Client: The target is NADH dehydrogenase [ubiquinone] 1 beta subcomplex subunit 7: MAHHGEKPEQSLEDMEAELSQPREMLISEEEMDAERLPIGYRDYCAHLLVPLNRCRQECFYLPWKCTHERHVYEGCQYEEYKRRKKWMLIEKEKLKRAQEKQA

Here is the starting antibody Fv, numbered sequentially along each chain: VH: EVQLVESGGGLVQPGGSLRLSCAASGYTIRDYAINWVRQAPGKGLEWVGRIVPKYEYIQYSGKFKGRFTISADTSKNTAYLQMNSLRAEDTAVYYCARGPMYRPRLIDVWGQGTLVTVSS VL: DIQMTQSPSSLSASVGDRVTITCRSSQSLLSKKGENYLEWYQQKPGKAPKLLIYKASNLQSGVPSRFSGSGSGTDFTLTISSLQPEDFATYYCFQTLITPWTFGQGTKVEIK

A model of the two together, with the target as the first chain:
């Protein structure tokens, strides 16, 4: 059921401006070094990986433990996936507009 | 006019629990970190931990792990410090203090503190 | 954990004196970006601390220019160029490079 009063869609320009805003990581390089995070995990969700790793170590890596920490980390990763998806849609739309202008 | 006001301090017996509140005014706690810092009578300052409410990011000093829990309620513009299994050495003035989420992670606004006394 | 050691623990001085307080960390506080995450705080009896200096040498807004900070890596100095009556207080260094964040033990500045 559609929600009345919701803005149905951002313009391409508004979406790109939002996504282009500078971002800083909440966890610093020194903090990631101290936690010994592998370089492949040093992304915008790294601050949530630290408490997850500590919980797993304290709970002896039991698979039914640390559900909250895992959910929060996976939620962050899903938001990053959605962000990459929006960039892909922007690039597709720019290509489409460039082709239409040549016509 | 940015202000932080701690409350909830008092006398408690060893092994007891206490929840401190940090009510913020003049700004929105979602946009900053809130630190808890304590000071035993006649002693120096000690960092307890920090919350960034916007991202639910919490850091603790390991000295208090398992006994103290930091939380925040952005709808009430208030942060909390839950203290359990209190000991005599936890007797201190507890400050809440605001700082940026990102570096430099300084502490620019302090509350006036609330005294917690743990004594039989 | 990074340990912070201040020197001296206390000192007596007169109005107008130059006062120097040192802080030594057990590990370098210099980040890979070339910034030292070391702060100085002032605390008067019965009051909350007040930020004076951040990133070792940057003066916080509203702090008198007689306060200055210097140093890098493991050795840092707070200098009060001409001590004023309102400067009699306890001073703390504080590191925010890595958790747990840690204060020095404090330096009490008393009137002579």
């Amino acid at each position: 059921m559609a929600h009345h009063g919701e803005k149905p869609e951002q313009s391409l320009e508004d979406m790109e401006a939002e996504l282009s805003q500078p971002r800083e990581m909440l966890i610093s390089e020194e903090e990631m070094d101290a936690e010994r995070l592998p370089i492949g995990y040093r992304d915008y969700c790294a601050h949530l990986l630290v408490p997850l790793n500590r919980c797993r170590q304290e709970c002896f890596y039991l698979p039914w433990k640390c559900t909250h920490e895992r959910h929060v980390y996976e939620g962050c990763q899903y938001e990053e996936y959605k962000r990459r998806k929006k960039w892909m849609l922007i690039e597709k739309e720019k290509l489409k507009r460039a082709q239409e202008k040549q016509a | 006019e940015v202000q932080l006001v701690e409350s909830g301090g008092g006398l408690v017996q060893p092994g007891g629990s206490l929840r401190l509140s940090c009510a913020a005014s003049g700004y929105t706690i979602r946009d900053y970190a809130i630190n808890w810092v304590r000071q035993a009578p006649g002693k120096g300052l000690e960092w307890v931990g920090r919350i960034v409410p916007k991202y639910e990011y919490i850091q603790y000093s390991g000295k208090f792990k398992g006994r103290f829990t930091i939380s925040a309620d952005t709808s009430k513009n208030t942060a909390y410090l839950q203290m359990n299994s209190l000991r005599a050495e936890d007797t201190a003035v507890y400050y809440c203090a605001r700082g940026p989420m990102y570096r430099p992670r300084l502490i620019d606004v302090w509350g006036q503190g609330t005294l917690v006394t743990v004594s039989s | 954990d990074i340990q912070m050691t201040q020197s001296p623990s206390s000192l007596s001085a007169s109005v107008g004196d130059r006062v120097t307080i040192t802080c030594r960390s057990s590990q370098s506080l210099l980040s890979k970006k070339g910034e030292n995450y070391l702060e100085w705080y002032q605390q008067k009896p019965g009051k909350a601390p007040k930020l004076l200096i951040y990133k070792a040498s940057n003066l916080q807004s509203g702090v008198p220019s007689r306060f200055s900070g210097s140093g890098s890596g493991t050795d840092f100095t707070l200098t009060i160029s001409s001590l004023q009556p309102e400067d009699f207080a306890t001073y703390y260094c504080f590191q925010t490079l890595i958790t747990p964040w840690t204060f020095g033990q404090g330096t009490k500045v008393e009137i002579k």

Consultant: The structures and binding outcomes here are all computed predictions, not experimental measurements.

Client: What happens with heavy-chain M101I and Y102H plus light-chain T99N?

Consultant: The calculation favors this mutant, which becomes the parent. In CDR-H3, Y102 lies against target E24, M25 and L26, whereas H102 meets Q21 and P22 and hydrogen-bonds to the backbone at P22 and E24. Heavy-chain I101 makes no lasting contact, and light-chain N99 adds a backbone hydrogen bond with target E31. The new bonds may help, but no swap can be credited individually.

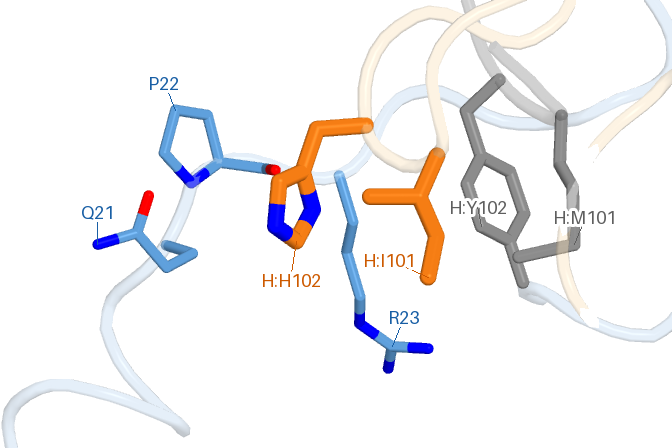
Heavy-chain Y102H and M101I near target Q21, P22 and R23, with the old binder overlaid on the new pose (old side chains gray, new orange, target blue). Throughout, dashed lines are the polar contacts of just the one model drawn; the text follows the consensus of the predictions, so the two can differ.

Client: And light-chain W101Y?

Consultant: It is predicted to destabilize the complex. The CDR-L3 tryptophan only grazes target E31. Tyrosine hydrogen-bonds to it, but heavy-chain R105 loses its bonds to target E31 and L26, so the two side chains may compete for one carboxylate.

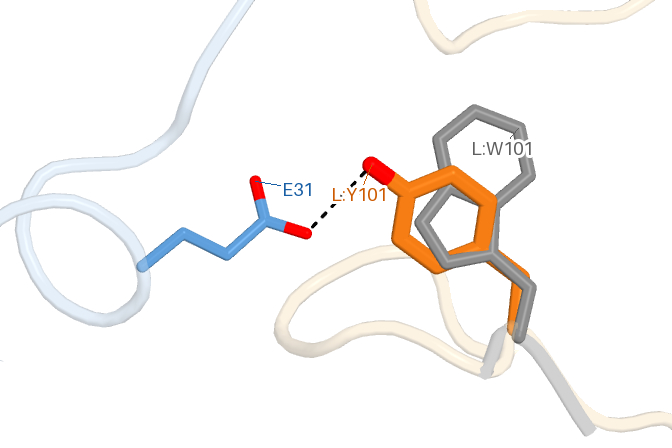
Light-chain W101Y beside target E31.

Client: What about heavy-chain Y57W?

Consultant: The prediction is essentially unchanged, so the parent stays. The larger CDR-H2 ring keeps target L26, H47 and L48, reaches P51 and hydrogen-bonds to the H47 backbone, without evident benefit.

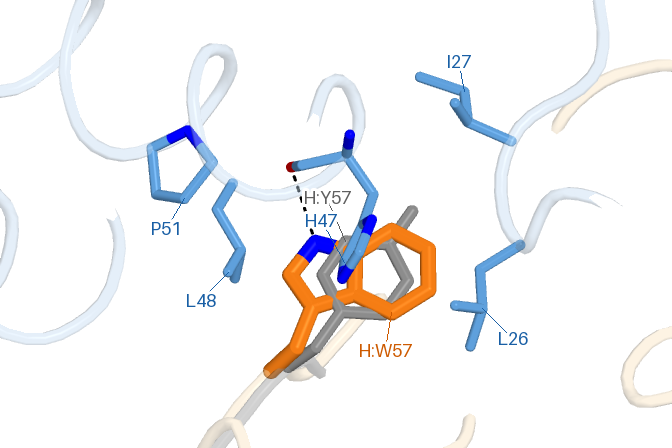
Heavy-chain Y57W among target L26, H47, L48 and P51.

Client: Heavy-chain Y55A with R103I?

Consultant: The pair is disfavored by the calculation. Alanine gives up most of tyrosine's packing against target H47, L48 and C76, while isoleucine cannot keep arginine's salt bridge to target E24. Either loss could be responsible.

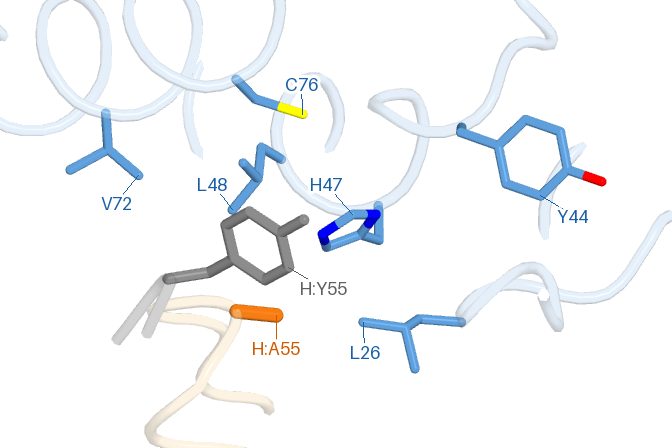
Heavy-chain Y55A near target L26, H47, L48 and C76.

Client: How do heavy-chain H102G and light-chain S31M fare?

Consultant: They are strongly disfavored, and the calculation cannot place the antibody reliably. Glycine removes the ring lying against target Q21 and P22 and may loosen CDR-H3. Methionine adds bulk where a small CDR-L1 serine skims target E30. Their effects cannot be separated.

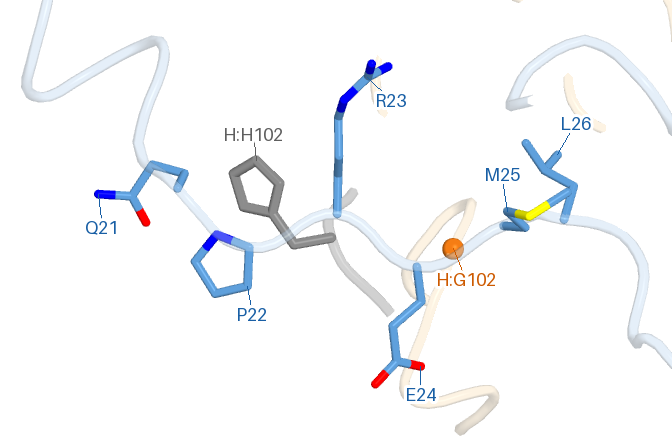
Heavy-chain H102G overlaid on the parent's pose, near target Q21, P22 and E24.

Client: What does light-chain L97R do?

Consultant: It destabilizes the modelled complex. Arginine keeps leucine's CDR-L3 contacts with target S28 and E30 and adds a salt bridge to E30. However, light-chain K32 and N99 lose backbone hydrogen bonds with target E30 and E31. The added charge pair apparently does not repay that rearrangement.

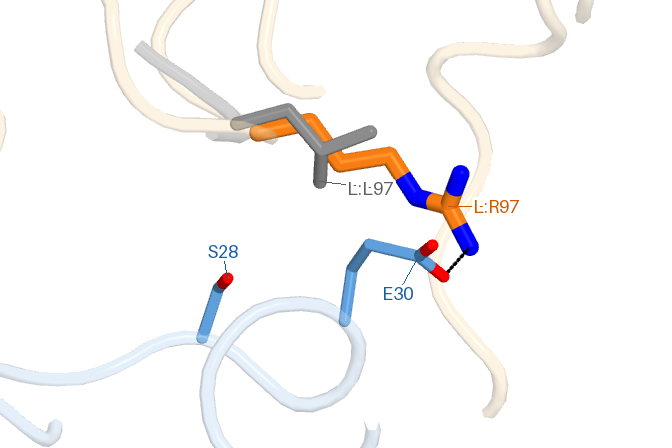
Light-chain L97R beside target S28 and E30.

Client: And heavy-chain R105S?

Consultant: The calculation disfavors it. This CDR-H3 arginine lies along target L26 and S28, hydrogen-bonds to the L26 backbone and pairs with E31. Serine, probably too short and lacking the charge, holds none of these, and the antibody repositions.

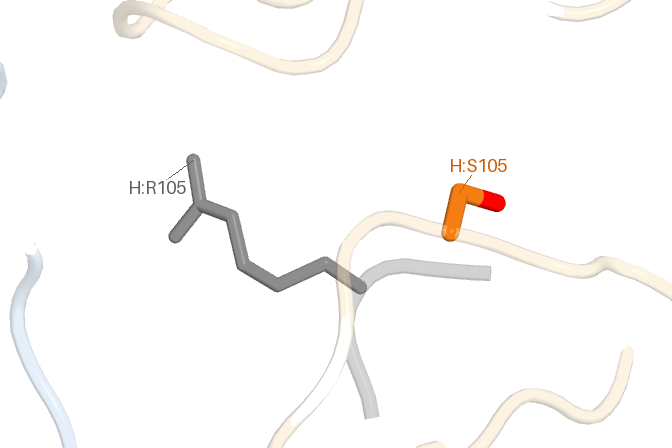
Heavy-chain R105S, with the old binder overlaid on the new pose.

Client: Suppose heavy-chain Y55S comes with light-chain S31N and L97F?

Consultant: That mutant is predicted to destabilize the complex greatly, and it yields no dependable structure. Serine removes the ring facing target H47, L48 and C76, while both light-chain swaps add bulk near target E30. Any of them could contribute.

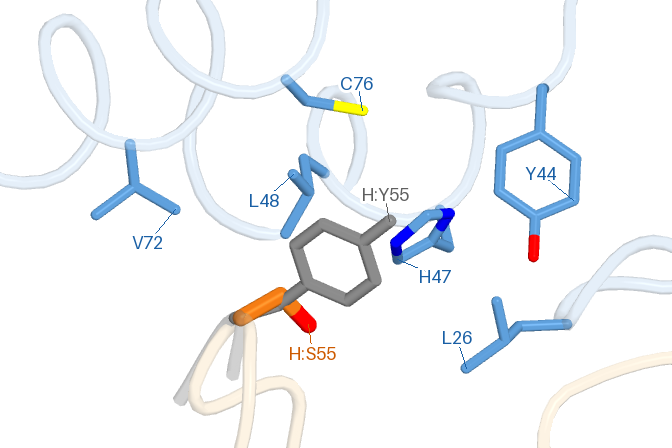
Heavy-chain Y55S overlaid on the parent's pose, near target H47, L48 and C76.

Client: What about heavy-chain Y55H with Y57W?

Consultant: Together they are predicted to stabilize the complex, giving a new parent. Histidine keeps target L48 and trades H47 and C76 for V72. Tryptophan spans target L26, I27, H47, L48 and P51 and bonds to the H47 backbone. Since Y57W alone is neutral, the gain seems to need histidine, perhaps because a smaller neighbor lets tryptophan settle. It comes despite heavy-chain R105 losing its bonds to target L26 and E31.

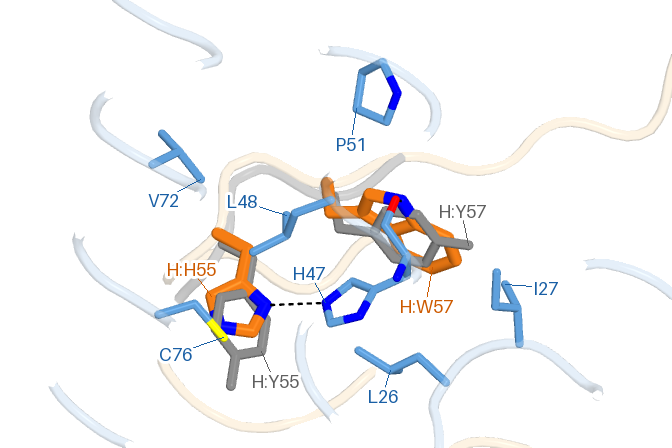
Heavy-chain Y55H and Y57W among target L26, I27, H47, L48, P51 and V72.

Client: Light-chain L97Y?

Consultant: This swap is disfavored in the calculation. Tyrosine meets target S28 and E30 just as leucine does, while a backbone hydrogen bond of light-chain K32 moves from target E30 to E29. L97R causes the same switch, suggesting that larger side chains here disturb CDR-L1.

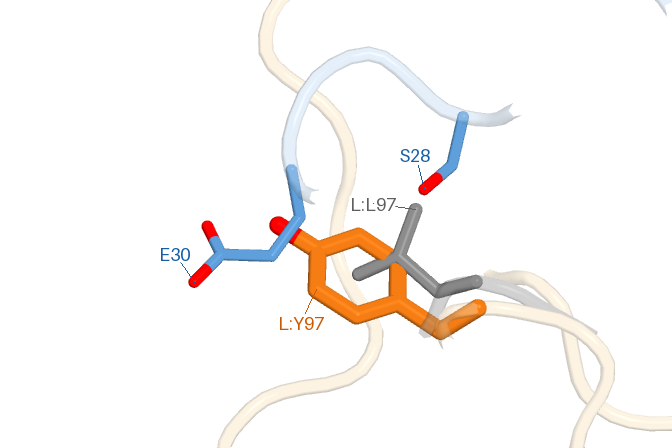
Light-chain L97Y beside target S28 and E30.

Client: How about heavy-chain W57Y and P104E with light-chain L97K?

Consultant: A large destabilization is predicted. Tyrosine retains only target L26 and H47, glutamate loses proline's contacts with target E24 and L26, and lysine keeps target E30 but drops the S28 bond. The antibody also moves. Placing an acid near target E24 may be repulsive, though that swap is not isolated.

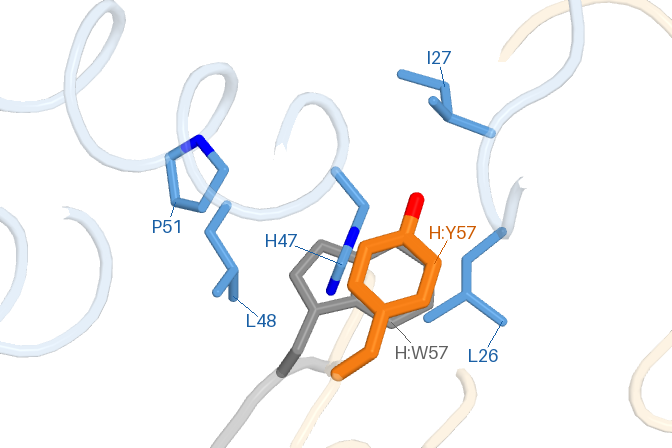
Heavy-chain W57Y near target L26, I27, H47, L48 and P51.

Client: What comes of light-chain S31Y?

Consultant: The calculation strongly disfavors it. Serine brushes target E30, and tyrosine merely brushes E29. Neighboring light-chain K32 loses its backbone bond with target E30, although heavy-chain R105 regains its bonds to target L26 and E31. Bulk may distort CDR-L1, but the contacts hardly explain so large an effect.

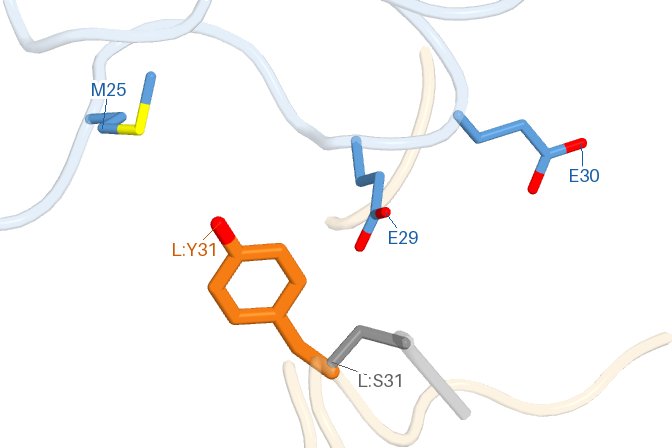
Light-chain S31Y near target M25, E29 and E30.

Client: And heavy-chain W57L with light-chain K32R?

Consultant: They sharply destabilize the predicted complex. Of tryptophan's broad patch, leucine keeps only target H47, without the hydrogen bond. Arginine preserves lysine's bonds with target E30 and D33 and adds a salt bridge to E29, still close to the like-charged target R42. Losing the ring seems the likelier cause, but neither swap appears alone.

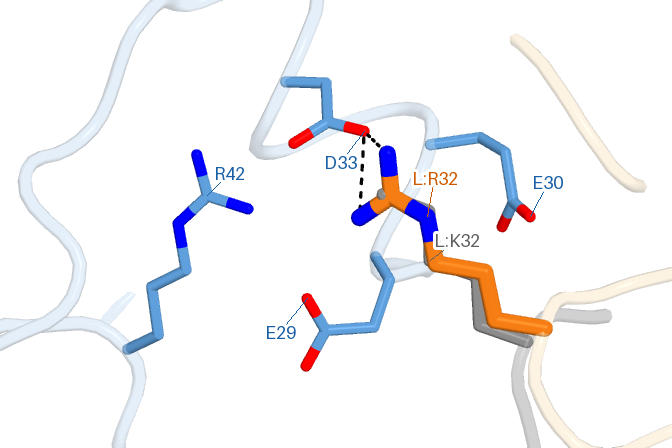
Light-chain K32R among target E29, E30, D33 and R42.

Client: What does heavy-chain P100T do?

Consultant: It is favored by the calculation and becomes the parent. Neither residue holds on to the target, so the effect is presumably indirect: removing proline's backbone constraint may let CDR-H3 rearrange. The antibody resettles, and heavy-chain R103 gains a hydrogen bond to target S28 and a salt bridge to E31. Heavy-chain H55 moves from target L48 to L26, which heavy-chain R50 and V52 release.

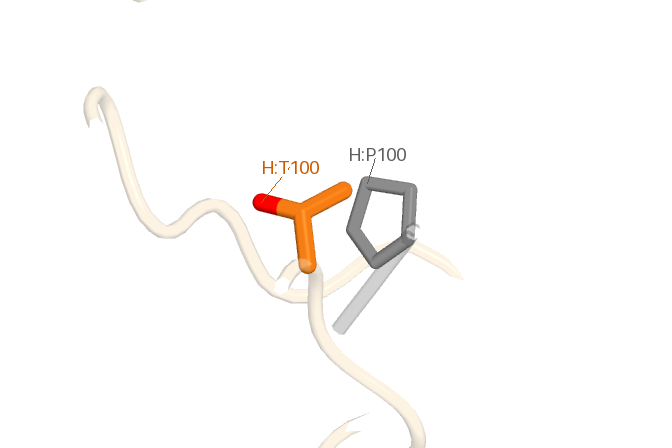
Heavy-chain P100T, with the old binder overlaid on the new pose.

Client: Heavy-chain W57T with light-chain S31D and L97Y?

Consultant: This mutant is heavily disfavored, with no trustworthy binding mode predicted. Threonine removes the ring covering target L26, I27 and H47, aspartate brings negative charge near target E30, and L97Y is already disfavored alone in an earlier parent. All three are plausible causes.

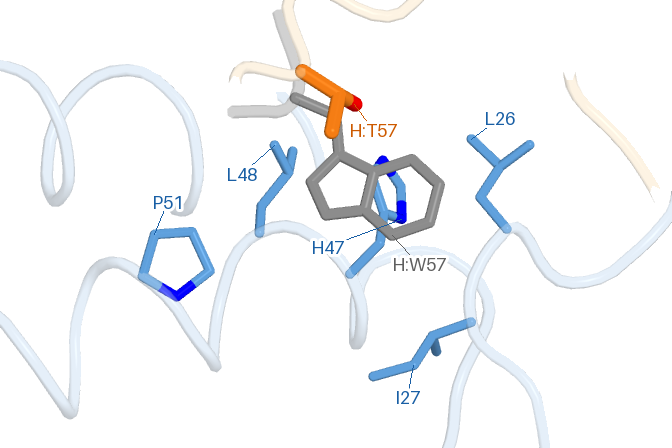
Heavy-chain W57T with target L26, I27, H47, L48 and P51.

Client: Which design comes out best overall?

Consultant: The one carrying heavy-chain Y55H, Y57W, P100T, M101I and Y102H with light-chain T99N. The calculation strongly favors it over the start and models its interface with confidence.

Its sequence is: VH: EVQLVESGGGLVQPGGSLRLSCAASGYTIRDYAINWVRQAPGKGLEWVGRIVPKHEWIQYSGKFKGRFTISADTSKNTAYLQMNSLRAEDTAVYYCARGTIHRPRLIDVWGQGTLVTVSS VL: DIQMTQSPSSLSASVGDRVTITCRSSQSLLSKKGENYLEWYQQKPGKAPKLLIYKASNLQSGVPSRFSGSGSGTDFTLTISSLQPEDFATYYCFQTLINPWTFGQGTKVEIK

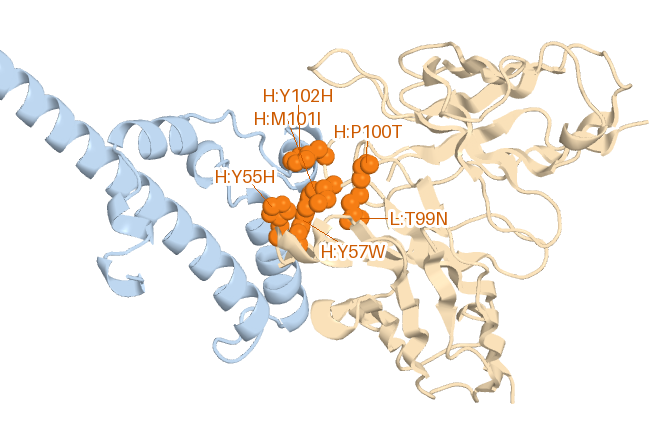
The whole final complex, with the target pale blue, the binder pale orange and side chains that differ from the start as orange spheres.

Client: So what does this target want from a binder?

Consultant: The predictions favor rings against its L26, I27 and H47 patch: heavy-chain W57, offering a broad face and a hydrogen-bond donor, paired with H55. They also favor well-placed positive charges along its acidic stretch. Heavy-chain R103 and R105 pair with target E31, light-chain K32 with target E29 and D33, and light-chain K33 with target E24. Aliphatic light-chain L97 and I98 rest against target E30, and behind the interface, threonine is preferred to proline at heavy-chain 100.

The predictions argue against shortening heavy-chain R105, putting bulk at light-chain S31, enlarging light-chain L97 or making the light-chain W101Y swap. Mutants lacking a ring at heavy-chain 55 or 57 are also disfavored, though each carries other swaps. An extra salt bridge or hydrogen bond does not by itself improve predicted binding, so check what happens to its neighbors.